A tyrosine on a helix of the target, a site-specific integrase from Vibrio, lies against the first helix of a 67-residue minibinder. The binder's second helix meets several arginines and lysines, and its third reaches nonpolar patches bordered by charges. All structures and changes in binding described here are computed, and none is confirmed by measurement.

Target sequence: MYTQKLPIFPSQLADFKVKAKQFSSIIEDITGCKRISSFNRNDWLAVAIGYKGHSDLVQTSKQRTLTDRSSQLVIFSKSHYFSSKIKSIFASQLSTTQVDIELAVTKMRQIEREELLLSDQLADDATLPIPSHLLRSITSALMNLPDSMIANIWHLALLTGLRLNELLSRRMVDVQTDRLLVENKQQSKAQTVHLTERAALLINQIKNDNPDSIFLFESGSKANSSPISASYVIKSFKNLSKEIGQPITVQNARATYIYSFQRKSAENLSMSGLAGHKCVNMTKHYVTKVKALAEQTRRVRTSKQLPFYRT

Starting binder: GADELIHAFNKAYLFGKMSGMPKEEAEELLDNAEEVFFYLEEQGEVDSVQRAEFNFVQKQVIREFLL

In silico complex, binder last:
Amino acid sequence: MYTQKLPIFPSQLADFKVKAKQFSSIIEDITGCKRISSFNRNDWLAVAIGYKGHSDLVQTSKQRTLTDRSSQLVIFSKSHYFSSKIKSIFASQLSTTQVDIELAVTKMRQIEREELLLSDQLADDATLPIPSHLLRSITSALMNLPDSMIANIWHLALLTGLRLNELLSRRMVDVQTDRLLVENKQQSKAQTVHLTERAALLINQIKNDNPDSIFLFESGSKANSSPISASYVIKSFKNLSKEIGQPITVQNARATYIYSFQRKSAENLSMSGLAGHKCVNMTKHYVTKVKALAEQTRRVRTSKQLPFYRT
Amino acid sequence: GADELIHAFNKAYLFGKMSGMPKEEAEELLDNAEEVFFYLEEQGEVDSVQRAEFNFVQKQVIREFLL
Repeated sequence: MYTQKLPIFPSQLADFKVKAKQFSSIIEDITGCKRISSFNRNDWLAVAIGYKGHSDLVQTSKQRTLTDRSSQLVIFSKSHYFSSKIKSIFASQLSTTQVDIELAVTKMRQIEREELLLSDQLADDATLPIPSHLLRSITSALMNLPDSMIANIWHLALLTGLRLNELLSRRMVDVQTDRLLVENKQQSKAQTVHLTERAALLINQIKNDNPDSIFLFESGSKANSSPISASYVIKSFKNLSKEIGQPITVQNARATYIYSFQRKSAENLSMSGLAGHKCVNMTKHYVTKVKALAEQTRRVRTSKQLPFYRT
Repeated sequence: GADELIHAFNKAYLFGKMSGMPKEEAEELLDNAEEVFFYLEEQGEVDSVQRAEFNFVQKQVIREFLL
């Protein structure tokens, strides 16, 4: 039997205690039970997510490096496995029904989802996709630049959806025929981004134009191979924005790429001629498809020495 | 895979927006989609672009139906 632990990183230790306090307060309100001590709420929640207790969670967490840094702590929405363990342990410890604890878990899931939206507001600028007429204006202005590097950064961002720091850190050896190796966020294996034919052609052009370069986008100011600075690229887009009369950043190209899959799906819906009430059947169809994938995931977990899931 | 999930999830969102999907159904959709996605993420089957696409639909469902 394999026991699953939810990883907690050092930067999340305070948030863990806040969530335990919020959850316990909601339980107290629902059930009318006596105040749950800070020791018990932290300890019970730590056990529910796979630790021996809160002290074990703290010690284990301190040994982890924070590789993705500012990830929101998600406990109650993470999986049915963890939410089931939370219900079981808290209901047992408080001698109350799992129904009452499930209501508290549902409220905590809502809080976690509201935190997701708030964290987006605290992130750098809300980034909008670029309408087609503005894309043409941007392309025209980029063609007027003395060299093609800024234009190539823009178009590769449009074609791949990569962040500026991901683009600028790409090396020529990271390029494969139909994919681009990108920094591994999990540190256990490299991630890849599929390259469309158009993205692959652009990269090949960059390689042909810069045969001695180590990076796709190198600084031209030194003999040492170094990537072009993000500050230089940001400044170039500030100047472009003044020329066009609208604020434009590389993040707008990424937003445009990400929106394109939804835009293509919306175009197919419009072309189908479906009216609003006929969309109810299609809604149920796709809701059912996602539900079927979730049920399949739960079966795969139970068949392969992975943590058990409960529905 | 991740593309199959993202496609179905995005379609459910788009049709649900047009049809006025009730809050309970949207919560079920989100719960199921998140469970599949987090599993694929644990298996290393999600790239950075797929994560961004999933997060986009996830936020749209929350904003449209759950606030």

Each step makes substitutions in the binder and is compared with the baseline, the best design up to that point.

## Step 1: M18K/D47S

Does M18K/D47S do anything to binding?

Result: Yes, it is predicted to strengthen it, and this becomes the baseline. In helix 1, M18 touches the target's L269 and C279, while lysine keeps only C279. In the loop before helix 3, D47 rests on the target's T192, which serine merely grazes. Binder L14 gains the target's A266, and binder V49 trades V193 for L162. These shifts do not clearly explain the gain, and neither substitution can be credited alone.

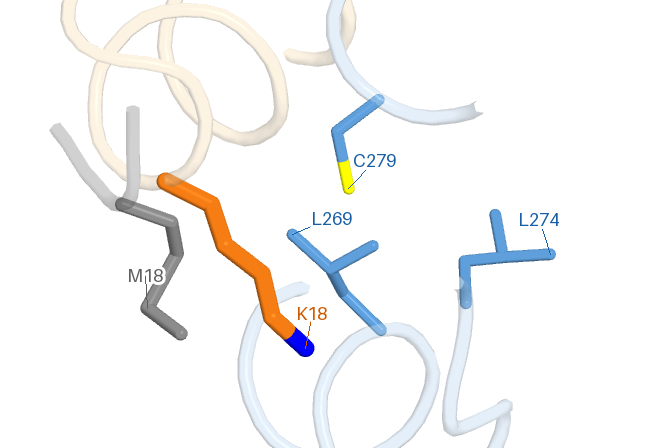
M18K beside target L269, L274 and C279, with the old side chain gray, the new one orange and target residues blue. Only one of the repeated predictions is pictured each time, with dashes for its possible hydrogen bonds; some don't hold up in repeat predictions, and the text doesn't count them.

## Step 2: F9V/S48Q

In short, what is the expected effect of F9V/S48Q?

Result: It is expected to diminish binding, so the baseline stays. Position 9, in helix 1, hardly reaches the target's V290 with either side chain. In helix 3, S48 hydrogen-bonds to the target's E166 and, through its backbone, to R254. Glutamine only leans on E166. The longer side chain may fit this polar spot poorly, though F9V could contribute.

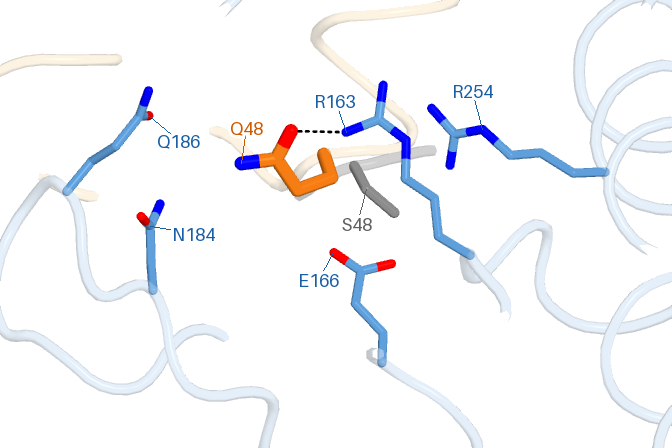
S48Q with target R163, E166, N184, Q186 and R254.

## Step 3: E41N

Is E41N worth synthesizing for tighter binding?

Result: No, it is predicted to bind far worse, and it is dropped. E41, in helix 2, only brushes the target's R69, yet with asparagine the binder cannot be placed reliably on the target. So faint a contact does not explain so large a loss.

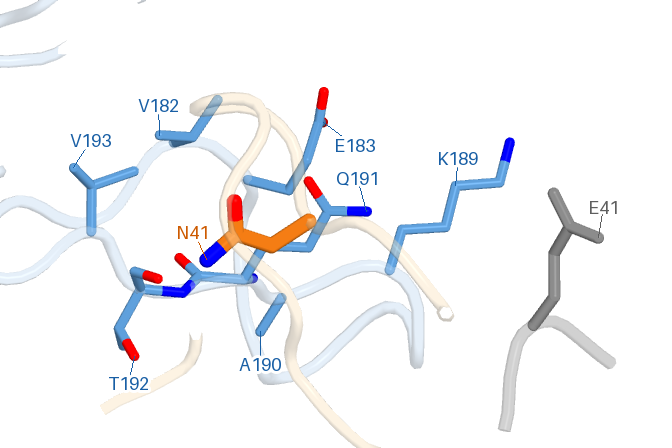
E41N, overlaid on the baseline's pose, with target V182, E183 and K189 through V193.

## Step 4: F15L

Does F15L improve or worsen binding?

Result: It improves predicted binding and joins the baseline. F15, in helix 1, nestles among the target's L269, L274, C279, M282, T283 and Y286. Leucine gives up L274 and C279, reaches M271 and keeps the rest, including a backbone hydrogen bond to T283. Binder L14 gains L269, while binder G16 and M21 lose T283. This largely nonpolar pocket seems to suit a branched aliphatic side chain better than a rigid ring.

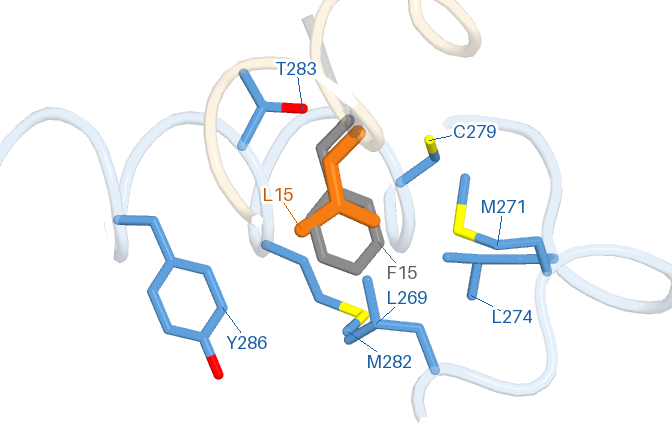
F15L among target L269, M271, L274, C279, M282, T283 and Y286.

## Step 5: N32D/S48D/V57I

Is binding worse or better with N32D/S48D/V57I?

Result: Worse, by prediction, so the baseline holds. In helix 2, aspartate turns N32's hydrogen bond with the target's R298 into a salt bridge. In helix 3, I57 meets the target's F261 more fully than valine does. D48 pairs with the target's R163, but loses serine's hydrogen bonds to E166 and R254 and puts a negative charge beside E166. As in step 2, losing serine's bonds is a plausible cause, though unproven.

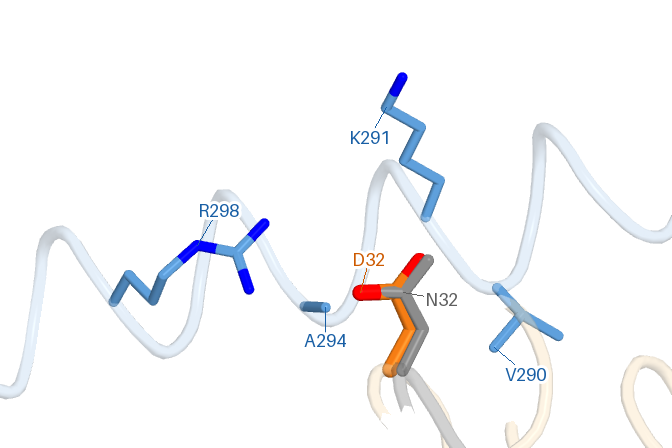
N32D with target V290, K291, A294 and R298.

## Step 6: E35V

Does E35V make any difference to binding?

Result: Yes, it is predicted to weaken it, and glutamate stays. From helix 2, E35 links two parts of the target, forming a salt bridge with R298 and a hydrogen bond to the backbone of H80. Valine lies against A294, T297 and R298 but can make neither bond, and binder E42 loses its salt bridge to K78. Nonpolar contact apparently cannot replace the carboxylate here.

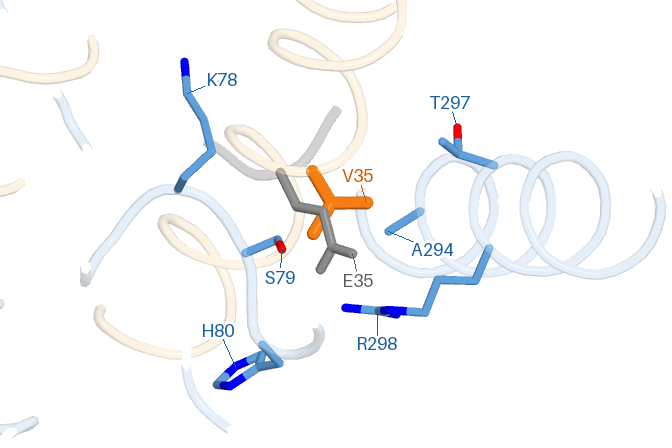
E35V with target K78, S79, H80, A294, T297 and R298.

## Step 7: K11L/N32D/F38N

What should we expect from K11L/N32D/F38N?

Result: It is expected to enhance binding, and all three enter the baseline. In helix 1, leucine keeps K11's contacts with the target's L269 and Y286 without bringing a charge to them. D32 again forms a salt bridge with the target's R298. In helix 2, F38 rests on the target's V74, S77 and K78, whereas asparagine hydrogen-bonds to the backbone of S77 and K78. Binder E35 also gains a salt bridge to R301. The credit cannot be divided, but N32D's presence in step 5 shows how a group's outcome can conceal each member's effect.

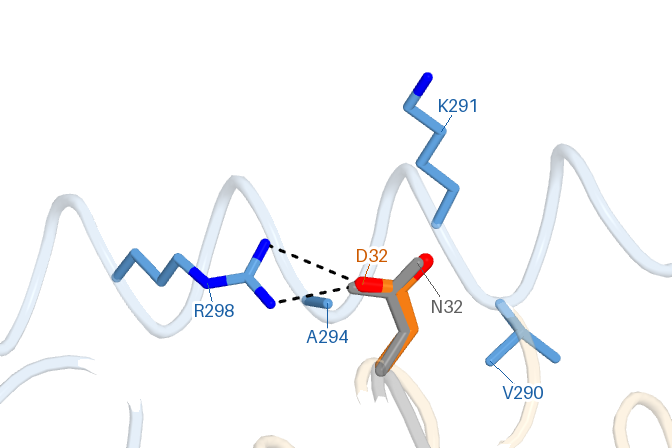
N32D beside target V290, K291, A294 and R298.

## Step 8: E4P/E42D/E45D

Is E4P/E42D/E45D worth making for a tighter binder?

Result: Probably not, since predicted binding is about the same, and the baseline stays. Proline near the start of helix 1 loses E4's contact with the target's L293, and D45 in the loop loses a faint one with Q191. In helix 2, D42 keeps the salt bridge to the target's R301 and adds one to K78. These changes may be minor, or they may cancel.

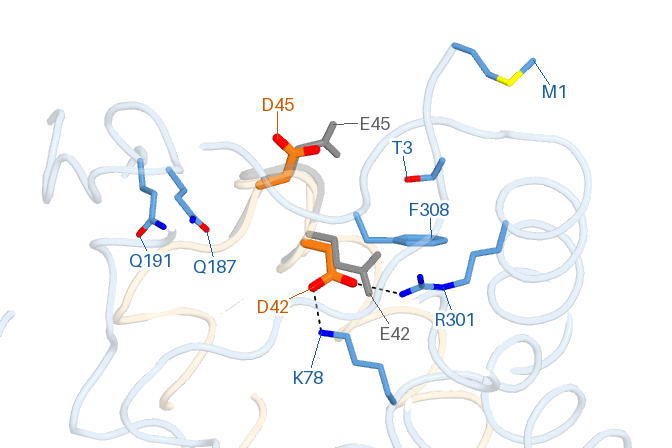
E42D and E45D with target residues including K78, Q187, Q191 and R301.

## Step 9: Y13Q/V36A

Does Y13Q/V36A help or hurt binding?

Result: It hurts predicted binding and is set aside. Position 13, in helix 1, only skims the target's Q262 either way. V36, in helix 2, covers the target's L293 and A294, while alanine reaches only L293. Binder N38 and Q43 also lose hydrogen bonds to S77 and K189. A smaller side chain may seat helix 2 less well, although Y13Q could also be responsible.

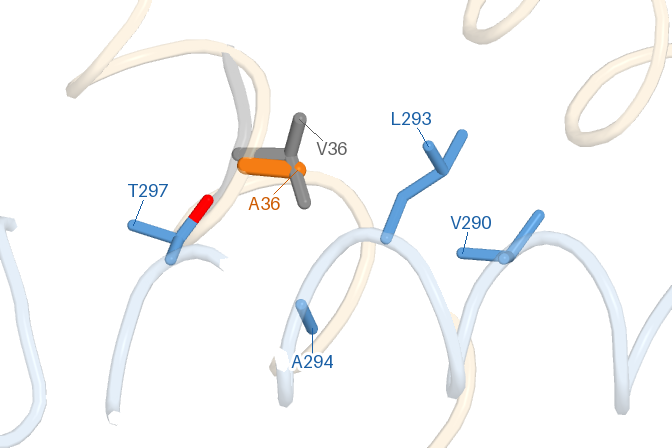
V36A with target V290, L293, A294 and T297.

## Step 10: F56V

Is binding better or worse with F56V?

Result: Neither, as modelled binding is about the same, and F56 remains. This helix 3 ring spans the target's I258, Y259, F261 and Q262, of which valine keeps only Y259. New bonds from binder K18 to the target's L274 backbone and from binder E42 to K78 might compensate, but others are lost. The contacts do not readily explain this tolerance.

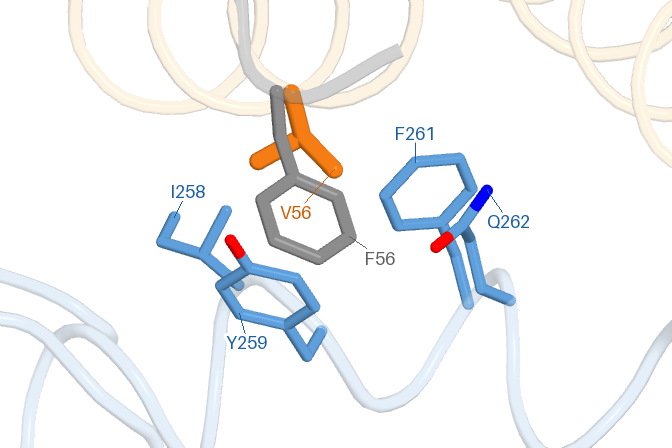
F56V with target I258, Y259, F261 and Q262.

## Step 11: A8E/N10F/N38E

Does A8E/N10F/N38E affect binding at all?

Result: Yes, it is predicted to weaken it greatly, and the baseline stands. In helix 1, E8 gains a salt bridge to the target's K289, where alanine makes little contact. F10 lies against the target's F261 and S265 but forfeits N10's hydrogen bonds to Q262 and S265. E38 still touches the target's K78 but loses asparagine's bonds to the S77 and K78 backbone. Removing both amides probably costs more than the salt bridge returns, though no substitution is isolated.

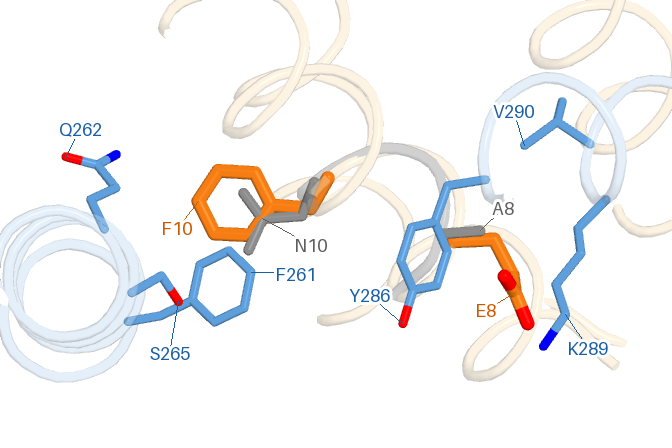
N10F and A8E with target F261, Q262, S265, Y286, K289 and V290.

## Step 12: R51K

Briefly, what effect should R51K have?

Result: It is expected to have essentially none, so arginine stays. R51, in helix 3, just reaches the target's Q186, and lysine makes no lasting contact. Keeping the charge at a peripheral position presumably disturbs little.

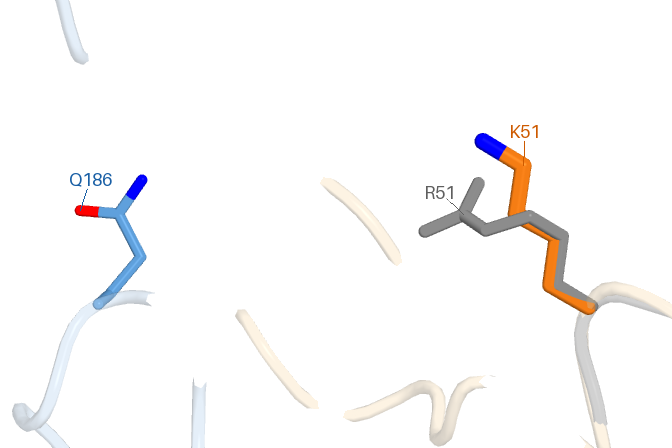
R51K near target Q186.

## Step 13: L11P

Would L11P be worth synthesizing to tighten binding?

Result: Probably not, as computed binding looks unchanged, and leucine is kept. Proline preserves the contacts with the target's L269 and Y286, and binder L14 gains A266 and M271. Proline usually strains a helix, so this tolerance deserves caution, but the retained contacts may account for it.

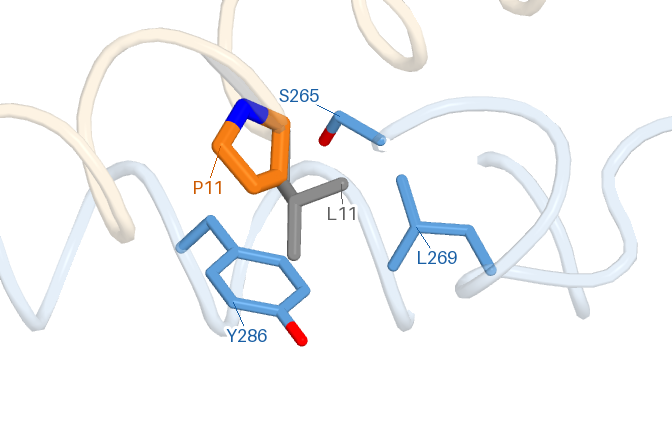
L11P with target S265, L269 and Y286.

## Step 14: F9V/L11I/L29F

Does F9V/L11I/L29F improve or worsen binding?

Result: It worsens predicted binding and is not carried forward. V9 again scarcely meets the target's V290. I11 keeps the target's Y286 but loses L269. In helix 2, F29 touches the target's V287 and V290 just as leucine does, while binder A12 loses Y286 and V287. The bulkier ring may nudge helix 1 out of place. F9V also appears in step 2, however, so it remains a suspect.

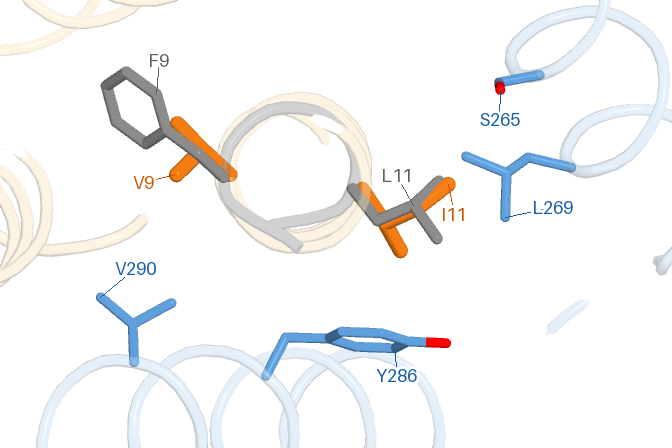
L11I and F9V with target S265, L269, Y286 and V290.

## What this target wants

The best design comes from step 7. It carries K11L/F15L/M18K/N32D/F38N/D47S and is predicted to bind far better than the start, with a confidently modelled interface.

Final binder: GADELIHAFNLAYLLGKKSGMPKEEAEELLDDAEEVFNYLEEQGEVSSVQRAEFNFVQKQVIREFLL

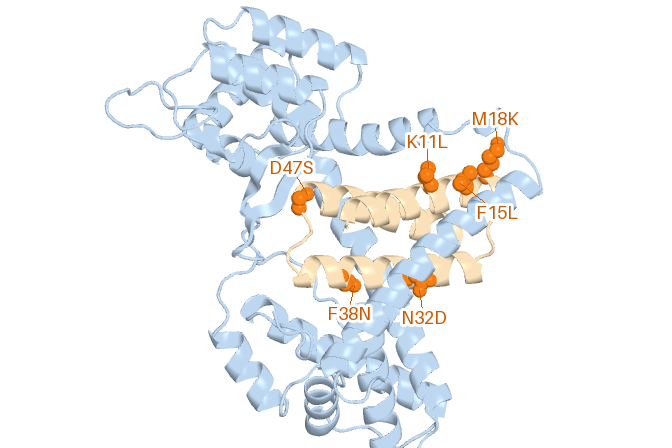
The whole final complex, with the target pale blue, the binder pale orange and side chains that differ from the start as orange spheres.

On binder helix 1, the predictions favor leucine over phenylalanine at 15, in the pocket beside the target's Y286. Position 11 accepts leucine or proline against L269 and Y286. N10 supplies hydrogen bonds to the target's Q262 and S265.

On helix 2, they favor acidic side chains facing the target's arginines, most clearly E35 toward R298. Binder D31, D32, E34 and E42 follow the same pattern with R109, R113, R298 and R301. With less certainty, they favor valine's bulk at 36 and an amide at 38 for the target's S77 and K78 backbone.

On helix 3, they appear to favor a small hydroxyl side chain at 48, beside the target's E166, while 51 and 56 tolerate the replacements tried. Binder K59, I62 and R63 meet the target's L117 and D120 region but remain untested.

The predictions argue directly against E35V and, for unexplained reasons, E41N. From grouped substitutions alone, they also advise caution about shrinking F9 or V36, replacing S48, or removing the amides at 10 and 38.